Mutating an antibody Fv against Cas2

The surface this antibody Fv covers on Cas2, a CRISPR-associated endoribonuclease from Bacillota, is a patch of strands and loops where hydrophobic side chains lie among charged ones. All structures and binding changes here are computed predictions, not observations.

Target: MFVIVAYDVSSSRGTKIMKICRKYLHHVQKSVFEGTITEAKLKQLQRELKNTLIPDLDKVSIYCLDSIKYASKIQIGAVEDMDIFL

Starting design: VH: EVQLVESGGGVVQPGGSLRLSCAASGFTAGVLVQSWIRQAPGKGLEWVSGILRSGSLKYYRDSVKGRFTISRDNSRKTLYLQMNSLRAEDTAVYYCARYALRLSPGDDGDYWGQGTTVTVSS VL: DIVMTQTPLSLPVTPGEPASISCRSNQDLLNSNGKNLLEWYLQKPGQSPRLLIYKASNRASGVPDRFSGSGAGTDFTLRISRVEAEDVGVYYCMQALEAPLTFGQGTKVDIK

A model of the two together, with the target as the first chain:
């Protein structure tokens, strides 16, 4: 499946989150990774992110493409909407 | 204000080429997919091509594959459609459209430009 | 390609009365996540299209509640509970399940 990961974390944790995402996906923009991933690898990525981020402060959104136009959203950390500047 | 402005339309002979542009301004939310949709005079809507904002995934309707190329310049925030080997049936108003990511309950719109006219005639 | 068929193609209406437009696909539009990936658009005279309904039954932001979508699988309906004069234009259904994205032929709604 194709996924887009966008994160909003403090600069001090940004490098650690980036290193985790880089193991699975391609860096395409500041704080944005994407690529084709298996369901098993996606679950592994989610576990690593959950173990690393601070739930009350850090925000990670994973968009799983359902079609060319629609995506399902997985939210990790703070539940408020992210500011994504593309 | 969110704006999409198409340009590059015109009159061209069969076999000719045109490059359409779609300039975007005023967007502050994430954008997932950008598309070209066309409408021939007096006819319905026809999806032509789509691109994931990063350029990783590109899609075309079969009738334009090999002739049209969708691309994006992220530094200029501009979507392009290069149209080669144009045919009479490509005559239409061409719209660009962008789909916002659904980041909140109120963020569920799509955005369309006003269109640019392409006429292919002998 | 998924073929979308709309009926009727022309729909004269009287303001204040209900109206319905049917859309049928030649393939099931239900995706693996249980969503019907069908949309409805309105193109008013001289304007670009506007999204009314997504995923078969969800109203887009700013769309009046007199518009509703229903259906599943291959059969879908757009209903206007009380037509207003500003509702004139051409209505399109579109499948968003797979590329190429495909529209119905359009239904022209006009005042009688």
């Amino acid at each position: 499946m194709f996924v887009i990961v966008a994160y909003d974390v403090s600069s001090s944790r940004g490098t650690k989150i980036m290193k985790i995402c880089r193991k699975y996906l391609h860096h395409v923009q500041k704080s944005v990774f994407e690529g084709t991933i298996t369901e098993a690898k996606l679950k592994q990525l989610q576990r690593e992110l959950k173990n690393t981020l601070i739930p009350d402060l850090d925000k990670v959104s994973i968009y799983c493409l359902d079609s060319i136009k629609y995506a399902s959203k997985i939210q990790i950390g703070a539940v408020e909407d992210m500011d994504i500047f593309l | 204000e969110v704006q999409l402005v198409e340009s590059g339309g015109g009159v061209v002979q069969p076999g000719g080429s045109l490059r359409l542009s779609c300039a975007a301004s005023g967007f502050t939310a994430g954008v997932l997919v950008q598309s070209w949709i066309r409408q021939a005079p007096g006819k319905g809507l026809e999806w032509v091509s789509g691109i994931l904002r990063s350029g990783s995934l590109k899609y075309y309707r079969d009738s334009v594959k090999g002739r049209f190329t969708i691309s994006r310049d992220n530094s200029r925030k501009t979507l392009y459609l290069q149209m080669n080997s144009l045919r009479a049936e490509d005559t239409a108003v061409y719209y660009c459209a962008r789909y916002a990511l659904r980041l909140s309950p109120g963020d569920d719109g799509d955005y369309w430009g006003q269109g640019t006219t392409v006429t292919v005639s002998s | 390609d998924i073929v979308m068929t709309q009926t009727p193609l022309s729909l004269p209406v009287t303001p204040g009365e209900p109206a319905s437009i049917s859309c049928r696909s030649n393939q099931d539009l239900l995706n693996s996540n249980g969503k019907n990936l069908l949309e409805w658009y309105l193109q008013k005279p001289g304007q670009s299209p506007r999204l009314l309904i997504y995923k078969a039954s969800n109203r887009a932001s700013g769309v009046p509640d007199r518009f509703s979508g229903s259906g599943a699988g291959t059969d879908f309906t757009l209903r206007i509970s009380r037509v207003e004069a500003e509702d004139v234009g051409v209505y399109y259904c579109m499948q968003a399940l797979e590329a190429p994205l495909t529209f119905g032929q359009g239904t022209k709604v006009d005042i009688k």

Numbering is sequential along each chain. Binder residues are marked heavy or light, and unmarked residues are the target's. Each candidate is compared with the template, the best design so far.

The first candidate, heavy L32Q + heavy Y99K, replaces side chains resting on L65 and K69, respectively. It scores far below the template. No reliable pose emerges, but a polar group against leucine and a positive charge beside lysine are both plausible liabilities.

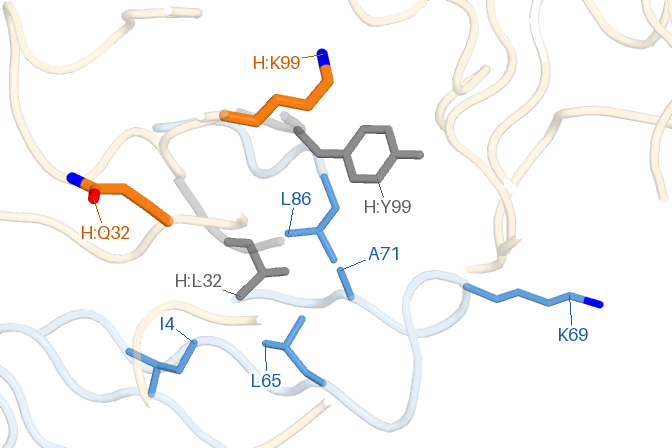
Heavy L32Q + heavy Y99K, with old side chains gray, new ones orange, and target residues including L65 and K69 blue. In every panel, a dashed line is a polar contact in that particular model; a bond that most other predictions lack is treated as absent in the text.

Heavy Y99L + light A99M changes the same tyrosine and an alanine that grazes I68. Computed binding goes down sharply. The binder cannot be placed with confidence, so contacts offer no explanation.

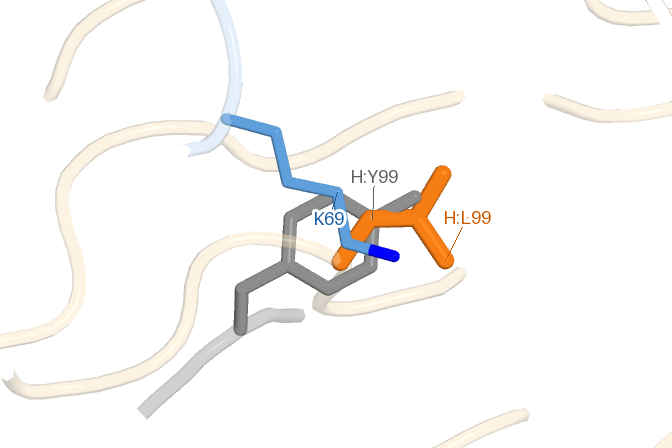
Heavy Y99L beside K69, laid onto the template's pose.

In heavy Y99N + light N33I, the tyrosine against K69 is exchanged along with an asparagine that hydrogen-bonds to D66 and S72. The predicted effect is neutral. Heavy N99 still meets K69, light I33 only brushes D66, and heavy L101 leaves Y63. The ring and those hydrogen bonds seem dispensable, unless opposing effects cancel.

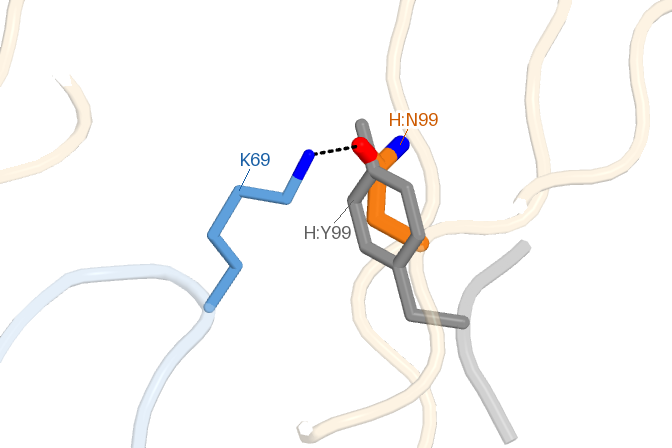
Heavy Y99N beside K69.

Heavy S56P + light M94Y replaces a serine hydrogen-bonded to E34 and a methionine at the edge of K69. The candidate is predicted to bind more weakly. Its pose is uncertain; proline lacks the hydroxyl that E34 uses, and tyrosine may crowd K69.

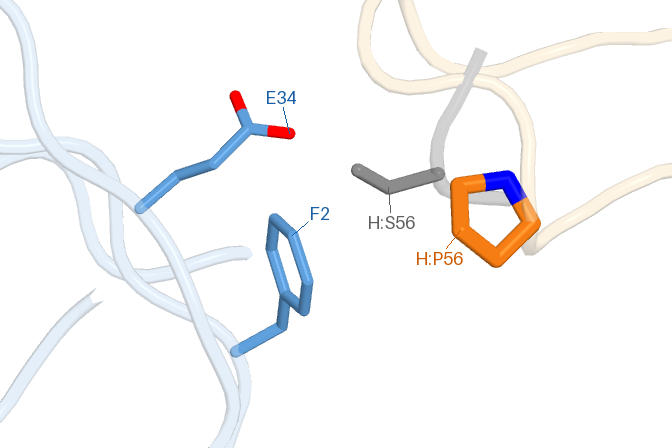
Heavy S56P near F2 and E34, laid onto the template's pose.

Heavy R53P + heavy L57K alters CDR-H2, where the arginine hydrogen-bonds to Q29 and touches L86, and the leucine lies against F2. The modelled interface improves, and this becomes the template. Heavy P53 nestles against I4 and L86, while heavy K57 keeps the F2 contact. In CDR-H1, heavy F27 reaches F85 and heavy G30 gains backbone hydrogen bonds with I84 and L86. A compact proline may let the target's C-terminal tail settle along that loop, though neither mutation is tested alone.

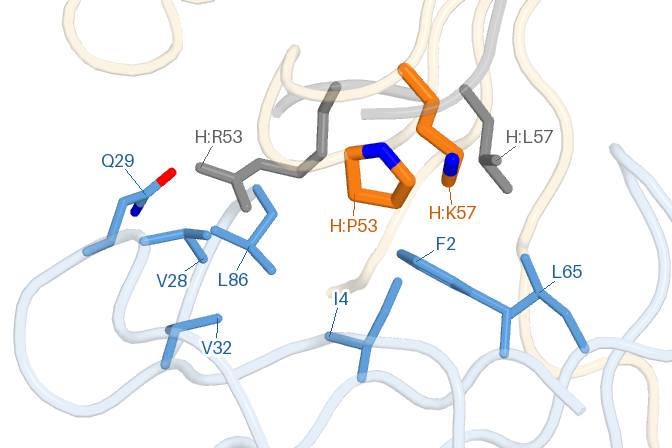
Heavy R53P + heavy L57K with F2, I4, Q29 and L86.

Heavy R102Q + light K55I replaces an arginine skimming A71 and a lysine lying on Y70. Computed binding goes up, and both mutations carry forward. Heavy Q102 meets K73 and light I55 stays on Y70, although heavy N74 loses L86. Shedding positive charge near K69 and K73 probably helps, as may a hydrophobic partner for the Y70 ring.

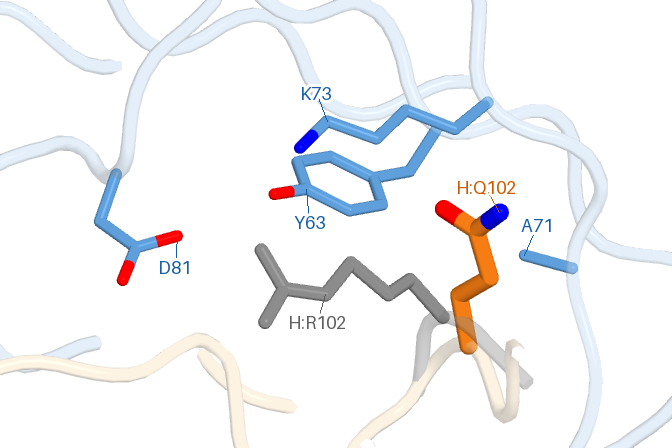
Heavy R102Q near A71 and K73.

Heavy K57L + heavy Y59V + light E39Y changes the partners of F2 and I68, plus a glutamate that forms a salt bridge with K69 and a hydrogen bond with Y70. The predicted effect is strongly negative. There is no dependable pose, but taking away the countercharge of K69 is a likely contributor.

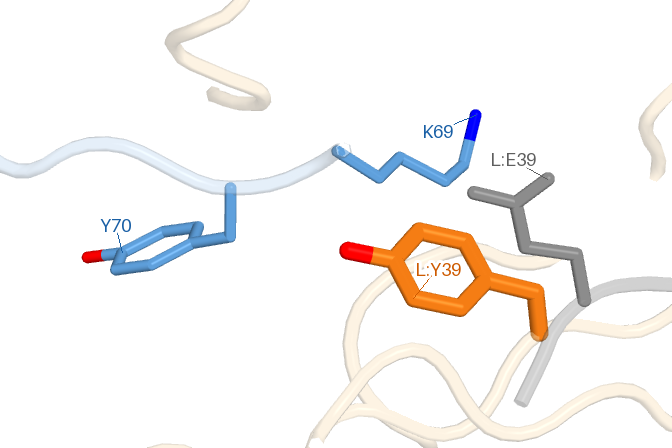
Light E39Y beside K69 and Y70.

Heavy G30S + heavy Y99N alters the glycine bonded to the I84 and L86 backbone and the tyrosine against K69. This candidate scores below the template. Heavy N99 keeps its contact, but heavy S30 only skirts the tail, and heavy L32 loses F85 and its backbone bond to L86. Since heavy Y99N appears tolerated in an earlier pairing, the loosened tail is the likelier cause.

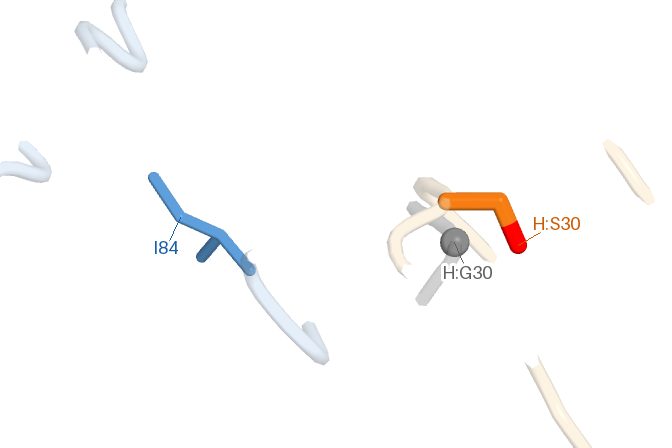
Heavy G30S beside I84.

Heavy K57L + light I55K restores the starting residues at positions touching F2 and Y70. Computed binding drops steeply. Both contacts persist and heavy N74 loses F85, which hardly explains so large a change. Still, at least one of heavy K57 and light I55 appears to matter in its own right.

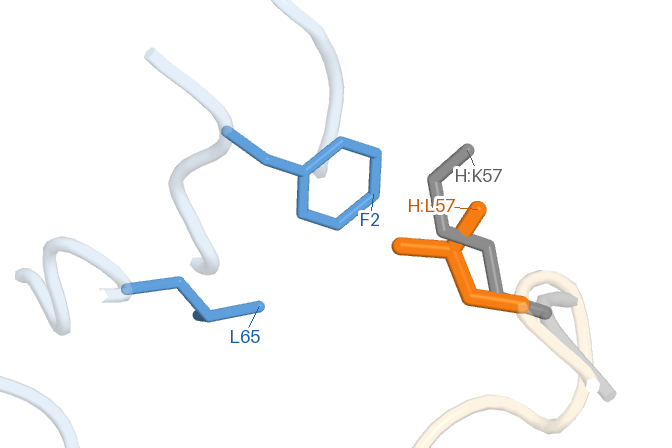
Heavy K57L near F2 and L65.

Heavy A29F + light L101F enlarges an alanine against D83 and I84 and a leucine against I68 and K69. The modelled interface deteriorates. Heavy F29 retains only D83, light F101 keeps the same partners, and heavy N74 regains L86. One or both rings may be too bulky to fit well.

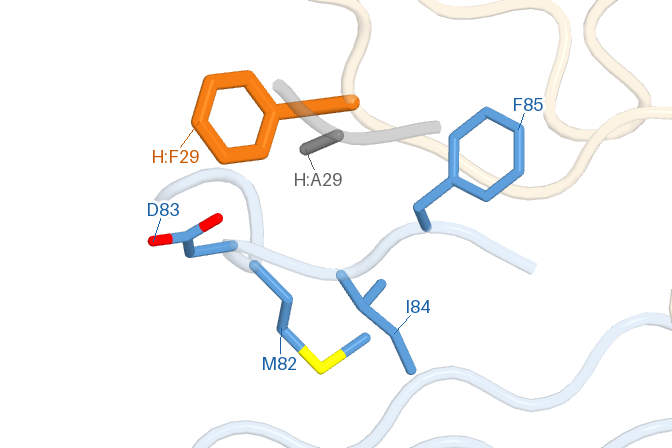
Heavy A29F with M82, D83, I84 and F85.

Heavy G50L + heavy Y59Q + heavy L103I changes a glycine without lasting target contact, a tyrosine covering I68 and a leucine grazing Y70. Weaker binding is predicted. Heavy L50 reaches I68 and heavy I103 settles on Y70, but heavy Q59 nearly leaves I68. The added aliphatic contacts may not repay the lost aromatic cover.

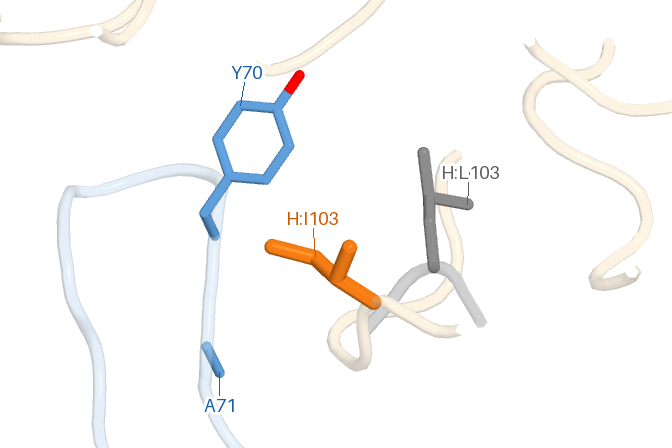
Heavy L103I near Y70 and A71.

Heavy G30P + heavy Y99L revisits the glycine paired with the tail and the tyrosine on K69. The result falls far below the template. Heavy L99 adds a backbone hydrogen bond to K69, while heavy P30 touches Y63 and L86 without the glycine's bonds, and heavy V31 and heavy L32 lose tail contacts. Proline has no backbone NH to donate, which plausibly disrupts the pairing, though the leucine may share the blame.

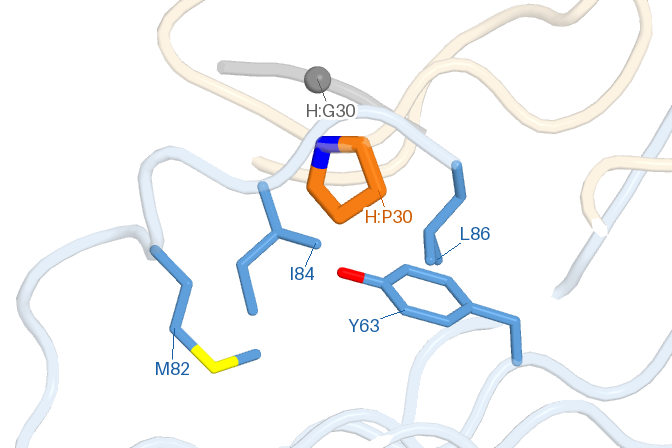
Heavy G30P with Y63, I84 and L86.

Heavy V31I + heavy V33I + heavy S56G lengthens a valine against Y63 and L86 and another against I68, and removes a hydroxyl bonded to E34. The modelled interface deteriorates badly. The isoleucines keep their partners, heavy I33 adding K69, but the serine's bond is gone, heavy L32 loses its bond to L86, and heavy L52 leaves I68. Crowding and a weaker hold on E34 could both contribute.

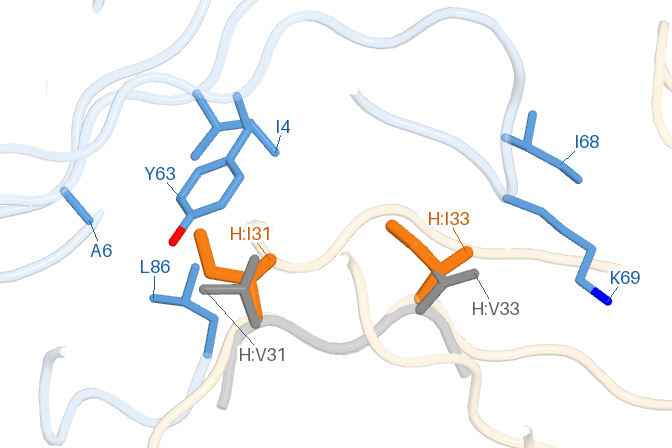
Heavy V31I + heavy V33I with Y63, I68, K69 and L86.

Heavy G30Q + heavy R98S + heavy L103F replaces the tail-pairing glycine, an arginine against F85 and the leucine near Y70. Computed binding is essentially unchanged, and the template stays. Heavy Q30 only brushes I84 and L86, and the other new residues make no lasting contact. The contacts do not explain this tolerance, which suggests the glycine's bonds can be spared or offset.

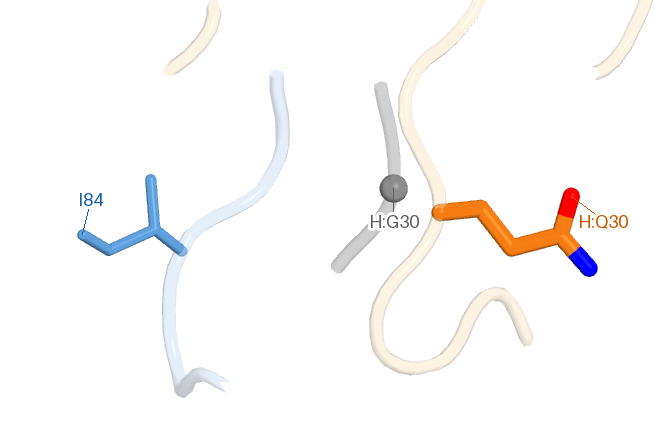
Heavy G30Q beside I84.

Heavy S54T + heavy L103E + light N31S changes a serine that touches V28 and hydrogen-bonds to E34, the leucine near Y70, and an asparagine skimming D66. It is predicted to bind more tightly and becomes the template. Heavy T54 keeps the serine's contacts and fits more closely against E34. Heavy E103 meets S72 and takes over a backbone bond with A71 from heavy L101. Heavy P105 gains Y70, while light S31 sits clear of the target and heavy Q102 loses K73. The extra methyl and a resettled CDR-H3 are both possible reasons.

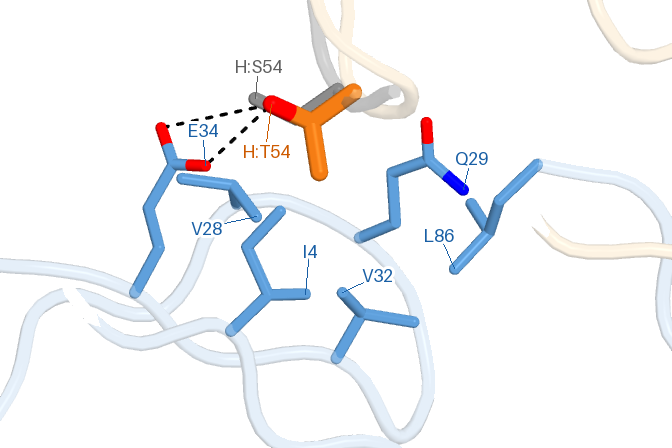
Heavy S54T near V28 and E34.

Heavy L32I + heavy Y59D + heavy P105L alters a leucine that touches F85 and bonds to the L86 backbone, the tyrosine on I68 and the proline on Y70. A large negative effect is predicted. Heavy I32 keeps F85 but loses the bond, heavy L105 largely leaves Y70, and heavy D59 remains against I68. Branching near the backbone may disturb the tail, and a carboxylate probably suits I68 poorly.

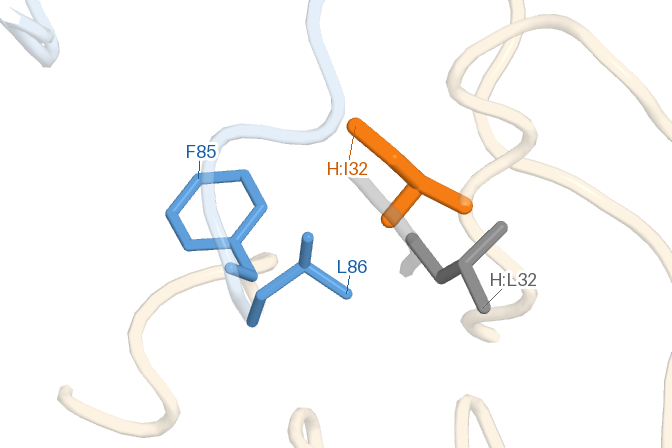
Heavy L32I beside F85 and L86.

Heavy P53N + light L37I replaces the proline against I4 and L86 and a leucine on Y70. Much weaker binding is expected. Light I37 keeps Y70 and adds S67, but heavy N53 only grazes Q29 and F85. Heavy G30 loses its tail bonds as heavy V31 pairs with F85. This shift suggests that the proline helps position the tail.

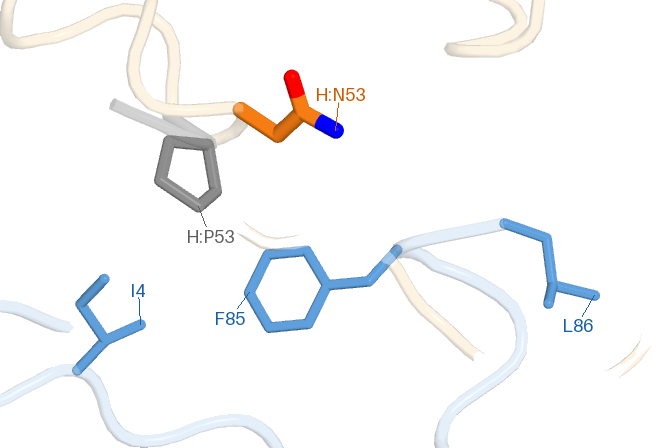
Heavy P53N with I4, F85 and L86.

The best design overall carries heavy R53P + heavy S54T + heavy L57K + heavy R102Q + heavy L103E + light N31S + light K55I. It scores far above the start, with a confidently modelled interface.

Final design: VH: EVQLVESGGGVVQPGGSLRLSCAASGFTAGVLVQSWIRQAPGKGLEWVSGILPTGSKKYYRDSVKGRFTISRDNSRKTLYLQMNSLRAEDTAVYYCARYALQESPGDDGDYWGQGTTVTVSS VL: DIVMTQTPLSLPVTPGEPASISCRSNQDLLSSNGKNLLEWYLQKPGQSPRLLIYIASNRASGVPDRFSGSGAGTDFTLRISRVEAEDVGVYYCMQALEAPLTFGQGTKVDIK

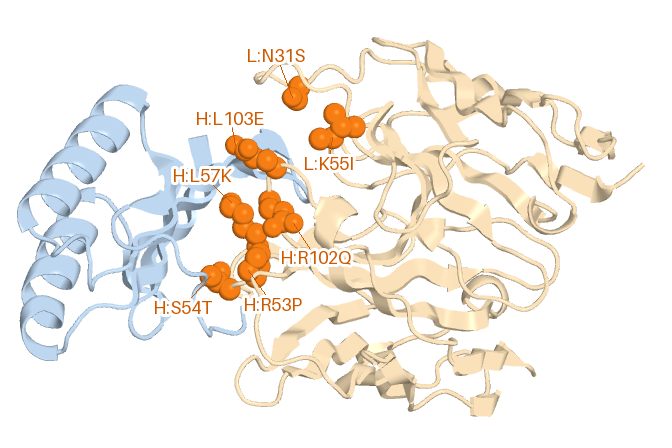
The final complex, with the target pale blue, the binder pale orange and side chains that differ from the start as orange spheres.

The predictions favor a binder that surrounds I68, K69 and Y70 with matching chemistry. I68 takes nonpolar or aromatic cover from heavy V33, heavy Y59 and light L101. K69 takes a negative charge from light E39 and a hydrogen bond from light Y41, while Y70 rests among the hydrophobic light L37, light I55 and heavy P105. Less positive charge nearby appears helpful. On the neighbouring strands, the favored arrangement has small hydroxyl side chains at heavy 54 and heavy 56 for E34, lysine at heavy 57 against F2, and proline at heavy 53 against I4 and L86. The tail pairs with the backbone of heavy G30 and heavy L32.

Because mutations always come in combination, the warnings are tentative. The predictions disfavor proline at heavy 30, extra bulk or branching at the other tail-facing CDR-H1 positions, smaller or charged replacements for heavy Y59, and lysine or leucine at heavy 99. They also favor leaving the polar partners of E34 and K69 in place.